Biochemist: This site on a Staphylococcus sensor histidine kinase mixes greasy helical surface with charged side chains. How does a minibinder cover the hydrocarbon without stranding a charge away from water?

The target sequence is: ILVTSSTSEKLTTPVIIEMTAPIKTRIRAITKIHDSYTFTFNTNQDFIFLNINAFHFEQILLIFFDNAIKYDTQRKKIDIATKYINNQVIIEITDHGMGIPQEDINYIFDRFYRVDKSRSRHQGGNGLGLSIAEKIVKLYQGHISVKSEVGKFTTFTISFNASQN

The starting binder, 74 residues long, is: MGELTEEEYRELNMSVLRKIKNDDFDADELRAEIEELLEFARERPGFKGGLTSMEILYELFELAVEERKREAAQ

Computed backbone of the complex, before any changes:
């Protein structure tokens, strides 16, 4: 006989999702709003599975896609790649915007940190997005890294350990 | 709040997230919306994934409100 509260708590367990489909859906949605942007999507495998709460995955996507749009205002070219390699699921999001100075790299995940402090919060948000993405990724024992060159690009890499399918 | 599909709940979740991160919200109105969405999910076992996601958004919302107060005090 199932105990109702015990059953409800078990339903918070992450489920296995196929992650390329929601990525493509989010690209279509954001391109509709930001139609001057070119999004490319490449993957090394047609189906990549991830054990994650689907809502948390959508939150991660929204944060990084909006971030890329915000900082790539000239070239407007955003590249998304997914990979399954060495038992890891990897998502790379590259913008070709202003880049992140090396002195700021270690602080961009801090709550309320903004690289361009001259912008008002009404013009550039409140600096919470990357810190929330990091919190969510850490719930699943994942990792976020960043590679950037000022004036050229920023690549965020999100990785999770994967189960073999 | 009436009966929501998982897709409708997901869209509301994403709307709340976007409002918070863009600092584009009235605090009293958004708090009420978040609390309604939390209550909806608590009452329905099939929405536990949505509940944990909305709990993160509630924490983010409160942080954003506290930052507004801190900046106003400067």
């Amino acid at each position: 006989i199932l105990v109702t509260s015990s059953t409800s708590e078990k339903l918070t367990t992450p489920v296995i999702i196929e992650m390329t489909a929601p990525i493509k859906t989010r690209i279509r949605a954001i391109t509709k709003i930001h139609d001057s942007y070119t999004f490319t999507f490449n993957t090394n495998q047609d189906f990549i599975f991830l054990n994650i709460n689907a809502f948390h995955f959508e939150q991660i996507l929204l944060i990084f896609f909006d971030n890329a749009i915000k900082y790539d205002t000239q070239r407007k070219k955003i590249d998304i790649a997914t990979k399954y390699i060495n038992n890891q699921v990897i998502i790379e999001i590259t913008d070709h915007g202003m880049g992140i100075p090396q002195e700021d790299i270690n602080y961009i995940f801090d709550r309320f940190y903004r690289v361009d402090k001259s912008r008002s919060r009404h013009q550039g948000g409140n600096g919470l997005g990357l810190s929330i993405a990091e919190k969510i990724v850490k719930l699943y024992q994942g990792h976020i890294s960043v590679k950037s060159e000022v004036g050229k690009f920023t690549t965020f890499t999100i990785s999770f350990n994967a189960s073999q399918n | 709040m009436g009966e929501l599909t998982e897709e409708e709940y997901r869209e509301l979740n994403m709307s709340v997230l976007r409002k918070i991160k863009n600092d584009d919200f009235d605090a009293d109105e958004l708090r009420a919306e978040i609390e309604e969405l939390l209550e909806f999910a608590r009452e329905r076992p099939g929405f536990k994934g949505g509940l944990t996601s909305m709990e993160i958004l509630y924490e983010l919302f409160e942080l954003a409100v506290e930052e507004r107060k801190r900046e106003a005090a400067q």

Structural biologist: It lays its first and third helices against the site. All structures and binding effects here are predictions from computer-built interfaces, not measurements. Each candidate makes a substitution in the incumbent, the best binder so far, and is compared with it.

Biochemist: Would you expect Leu17Val to loosen the binder's hold?

Structural biologist: Yes, the predicted hold loosens, so leucine stays. From the first helix, Leu17 rests against the target's Gln59, Leu62 and Ile63. Valine is shorter and less suited to helices, either of which could matter, but this candidate has no reliable bound model to inspect.

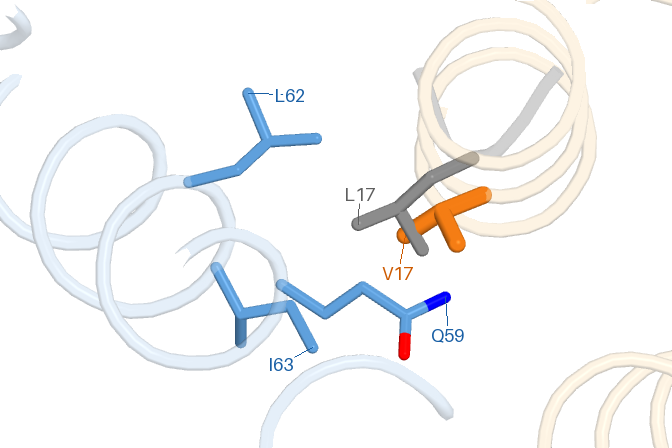
Leu17Val, with the old side chain gray, the new one orange, and target residues Gln59, Leu62 and Ile63 blue. These views use one predicted model apiece and draw its polar contacts as dashes; the text counts only contacts that most of the models share.

Biochemist: What does Lys21Met do to binding?

Structural biologist: It strengthens predicted binding and gives a new incumbent. Lys21, in the first helix, touches the target's Leu62 and Ile63 and forms a salt bridge with its Asp66. Methionine gives up the bridge and lies against target Ile63, Asp66 and Gly129. Perhaps the ion pair never repays the cost of partly burying lysine's charge.

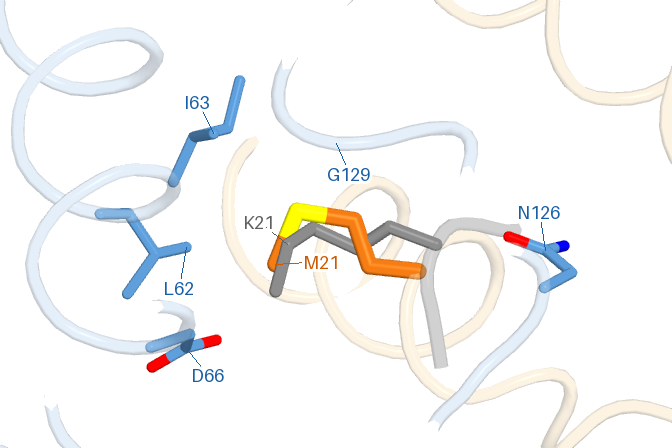
Lys21Met beside target Leu62, Ile63, Asp66 and Gly129.

Biochemist: Is Ile56Lys likely to hurt the interaction?

Structural biologist: Yes, it is predicted to hurt, and isoleucine remains. Ile56, in the third helix, leans on the target's His56. Lysine instead puts a positive charge near target Lys135, which loses its salbridge partner, binder Glu59. Repulsion and lost packing probably both contribute.

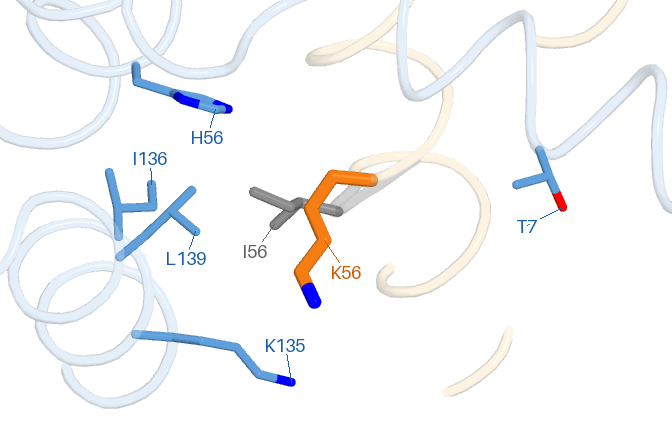
Ile56Lys near target His56 and Lys135.

Biochemist: Would you expect Glu59Asp to loosen the hold?

Structural biologist: Yes, the modelled hold loosens greatly, so it is not kept. On the third helix, Glu59 pairs with target Lys135, whereas aspartate finds no lasting partner. Being a methylene shorter, it may fall out of reach in this candidate.

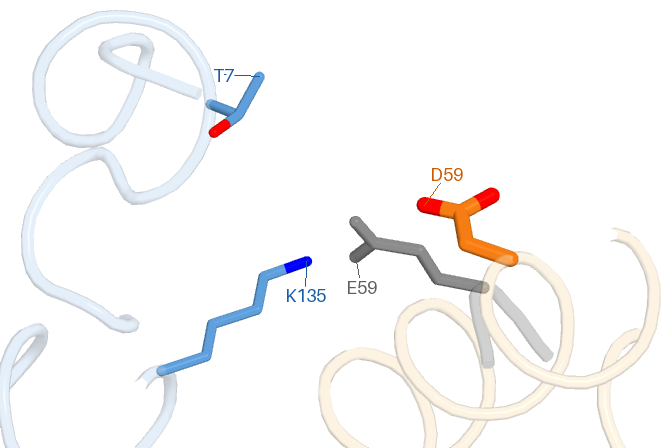
Glu59Asp with target Thr7 and Lys135.

Biochemist: What does Met21Tyr do?

Structural biologist: It sharply weakens predicted binding, and methionine stays. Met21 fits against the target's Ile63, Asp66 and Gly129, while the tyrosine candidate cannot be placed with confidence. My inference is that this spot suits a flexible, uncharged chain and lacks room for a rigid ring.

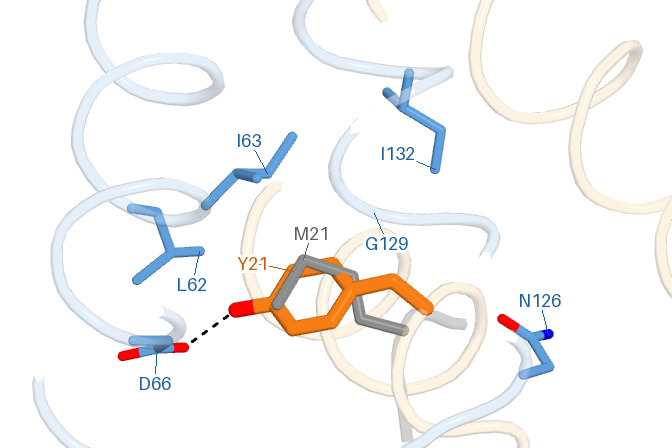
Met21Tyr among target Ile63, Asp66 and Gly129.

Biochemist: Could Asp23Lys hurt the interaction?

Structural biologist: Yes, severely, according to the prediction, so the incumbent stands. Asp23 sits in a binder loop and only grazes target Asn126. That hardly explains such a loss, and the lysine version yields no trustworthy arrangement to compare.

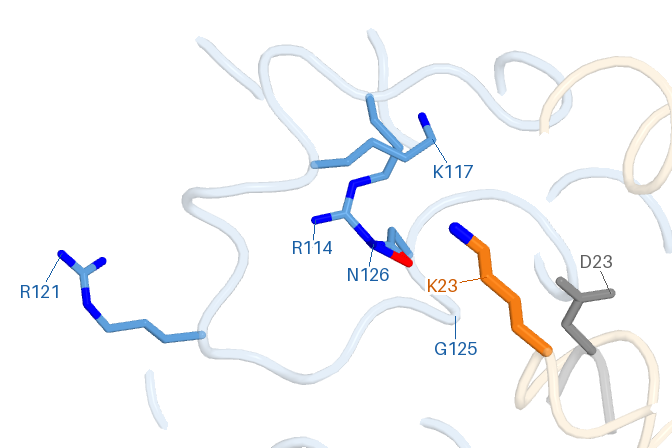
Asp23Lys near target Lys117, Arg121 and Asn126.

Biochemist: Would Glu55Lys loosen the hold?

Structural biologist: Yes, a much looser hold is predicted, and glutamate stays. Glu55, in the third helix, has no consistent target partner, and the lysine candidate's placement is uncertain. Contacts don't explain this, though reversing a charge could disturb longer-range electrostatics.

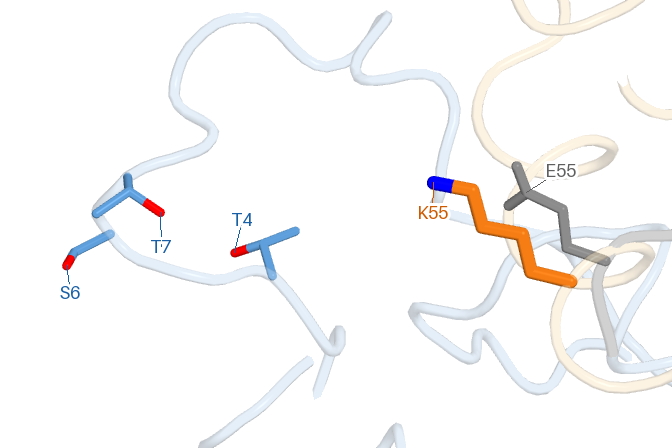
Glu55Lys with target Thr4, Ser6 and Thr7.

Biochemist: What does Met14Leu do to binding?

Structural biologist: It greatly strengthens predicted binding and joins Met21 in the incumbent. Met14, on the first helix, touches the target's Glu58 and Leu62. Leucine keeps those and adds its Arg26 and Gln59. A compact, branched chain plausibly fills this space better and sacrifices less freedom on binding.

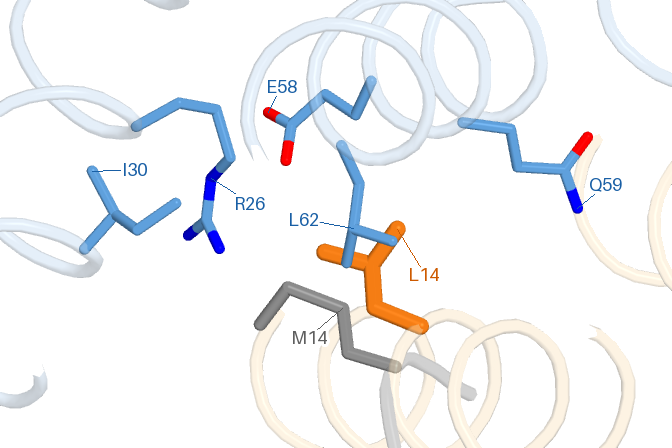
Met14Leu against target Arg26, Glu58, Gln59 and Leu62.

Biochemist: Is Thr52Glu likely to hurt?

Structural biologist: Yes, the computed interaction suffers, so threonine is retained. From the third helix, Thr52 touches target Leu11 and hydrogen-bonds to the target's Thr13, Asn53 and Thr12 backbone. Glutamate moves to target Pro14 and Val15, bonding to the latter's backbone. The longer chain seems to overshoot a polar niche sized for a hydroxyl.

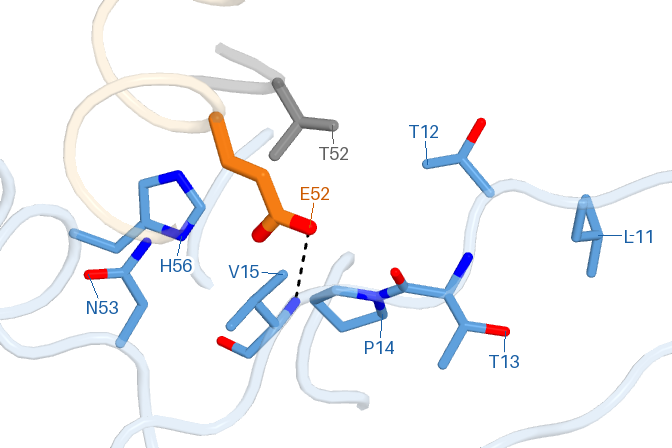
Thr52Glu among target Leu11, Thr13, Pro14, Val15 and Asn53.

Biochemist: Would you expect Glu67Met to loosen the hold?

Structural biologist: Yes, it loosens in the model and is set aside. Glu67, further along the third helix, lies against target Phe112, while methionine meets target Leu128 instead. A new greasy contact apparently fails to replace what glutamate provides.

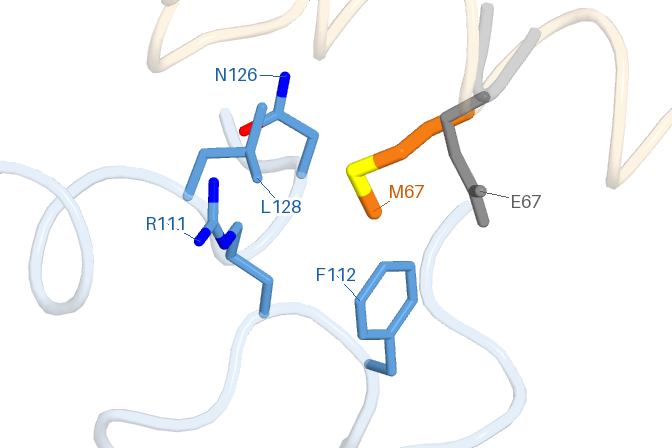
Glu67Met near target Phe112 and Leu128.

Biochemist: What does Leu60Ala do?

Structural biologist: It strengthens predicted binding and is carried forward. Either side chain touches target Ile132 from the third helix. With alanine, binder Ser53 gains a backbone hydrogen bond with target Gln59, although other contacts go, including binder Glu71's salt bridge to target Arg114. Less bulk may let the helix settle more comfortably.

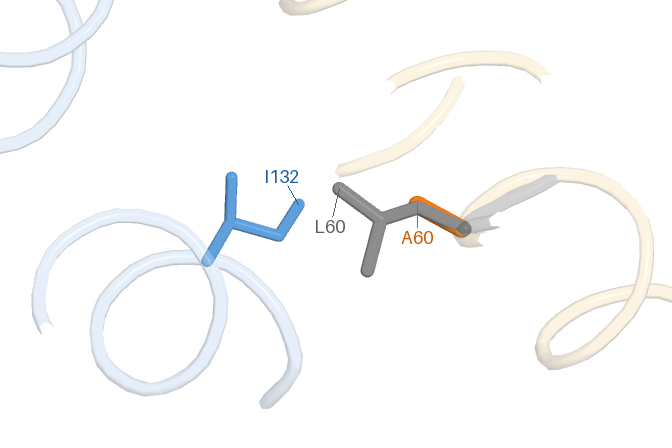
Leu60Ala beside target Ile132.

Biochemist: Could you tell me whether Leu14Tyr hurts the interaction?

Structural biologist: It is predicted to hurt badly, so leucine stays. Leu14 now nestles against the target's Glu58, Gln59 and Leu62. Tyrosine reaches target Arg26 and hydrogen-bonds to Glu58, but leaves Gln59, and binder Glu11 loses its salbridge to Arg26. The ring probably crowds its neighbours more than the hydrogen bond can offset.

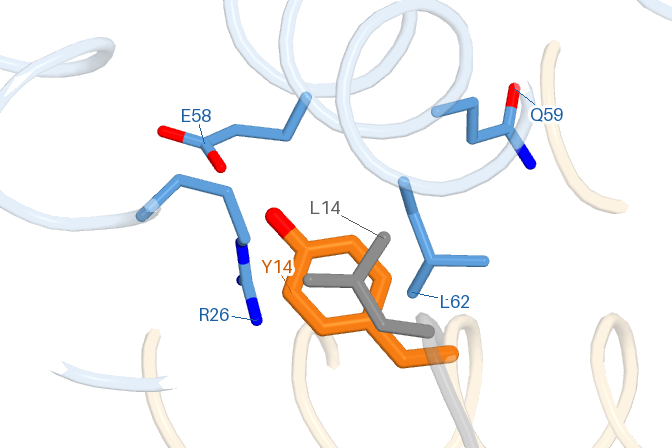
Leu14Tyr with target Arg26, Glu58, Gln59 and Leu62.

Biochemist: Would Leu14Met loosen the hold?

Structural biologist: Yes, the predicted hold loosens, and the incumbent stands. Methionine keeps leucine's partners and adds target Phe55. However, binder Glu11 parts from target Arg26, and binder Thr52 loses its hydrogen bonds to target Thr13 and Asn53. This suggests that the shape at position 14 affects how both helices sit.

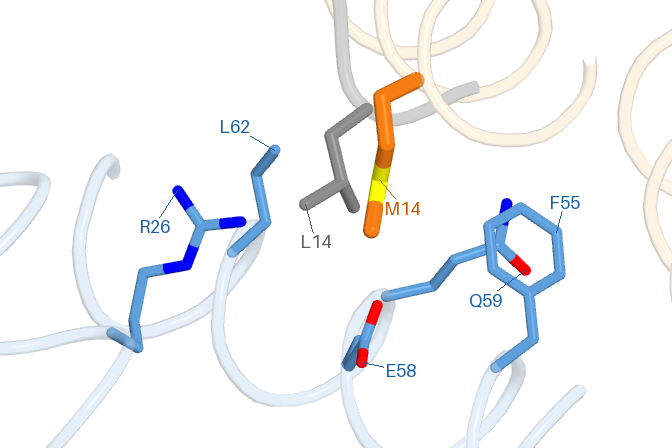
Leu14Met among target Phe55, Glu58, Gln59 and Leu62.

Biochemist: What does Tyr9Phe do to binding?

Structural biologist: Nothing notable; predicted binding holds steady, and the incumbent keeps tyrosine. Either ring, on the first helix, rests against target Phe55, so the hydroxyl appears dispensable.

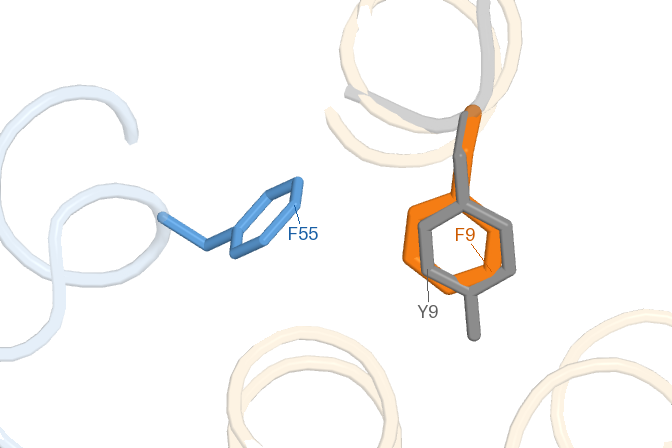
Tyr9Phe beside target Phe55.

Biochemist: Is Arg10His likely to hurt?

Structural biologist: Yes, a large loss is predicted, so arginine remains. Both residues touch the target's Phe55 and Glu58 from the first helix, but with histidine, binder Tyr9 leaves Phe55 and binder Glu11 leaves target Arg26. A shorter, mostly neutral ring may be a poor substitute for arginine's reach and charge beside an acid.

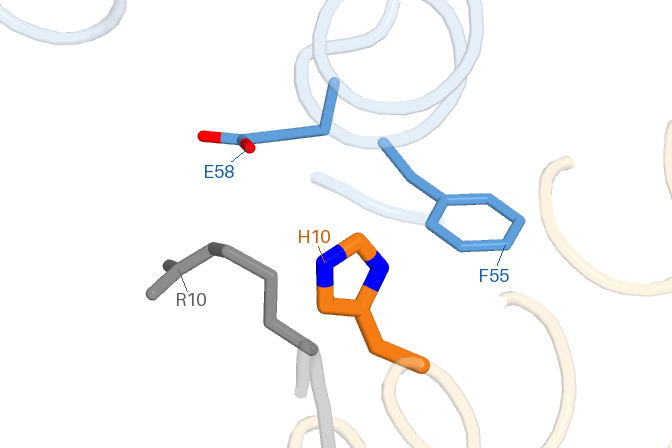
Arg10His against target Phe55 and Glu58.

Biochemist: Would you expect Glu59Asp to loosen the present incumbent's hold?

Structural biologist: No, the predicted hold is about unchanged, and glutamate stays. This time aspartate preserves the salt bridge to target Lys135. The binder has acquired Met14Leu+Leu60Ala since the earlier comparison, which may bring the shorter acid within reach, though neither substitution can be credited alone.

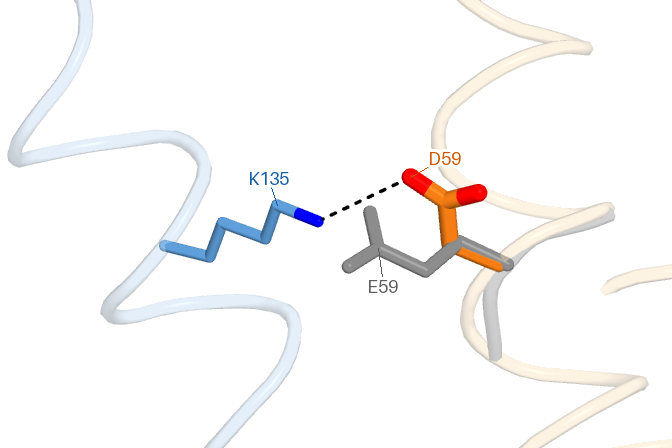
Glu59Asp beside target Lys135.

Biochemist: What does Glu11Gln do?

Structural biologist: It weakens predicted binding and is not kept. Glu11, on the first helix, forms a salt bridge with target Arg26, while glutamine makes no persistent contact. Since the two are nearly the same size, the charge is probably what counts.

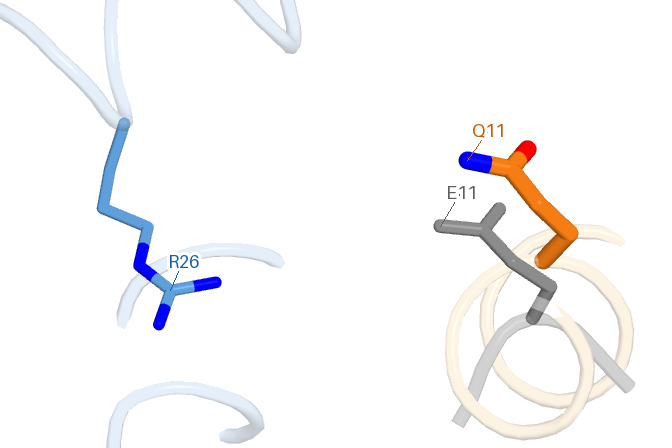
Glu11Gln beside target Arg26.

Biochemist: Which design comes out best overall?

Structural biologist: The one carrying Met14Leu+Lys21Met+Leu60Ala, which has a confidently modelled interface and is predicted to bind far better than the start.

Its sequence is: MGELTEEEYRELNLSVLRKIMNDDFDADELRAEIEELLEFARERPGFKGGLTSMEILYEAFELAVEERKREAAQ

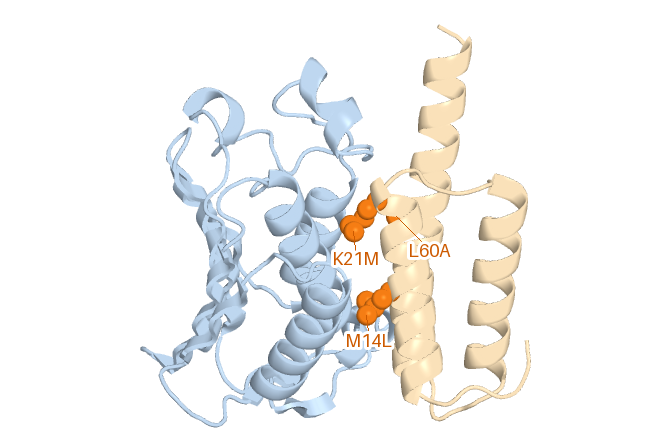
The whole final complex, with the target pale blue, the binder pale orange, and the side chains from Met14Leu+Lys21Met+Leu60Ala as orange spheres.

Biochemist: So what does this target want from a binder?

Structural biologist: The predictions favor medium-sized nonpolar side chains along the target's Gln59, Leu62 and Ile63: leucine at binder positions 14 and 17, and methionine at 21. Beside target Phe55, they favor arginine at binder position 10 and accept tyrosine or phenylalanine at 9. On the binder's third helix, they prefer threonine at 52 for hydrogen bonding, isoleucine at 56 and a small alanine at 60. Acids at binder positions 11 and 59 do well when they reach target Arg26 and Lys135, respectively.

In the binder, they disfavor tyrosine at 14 or 21, valine at 17, histidine at 10, glutamine at 11, glutamate at 52, methionine at 67, and lysine at 23, 55 or 56. Overall, they favor side chains that fit their space and preserve the surrounding polar pairings over added bulk.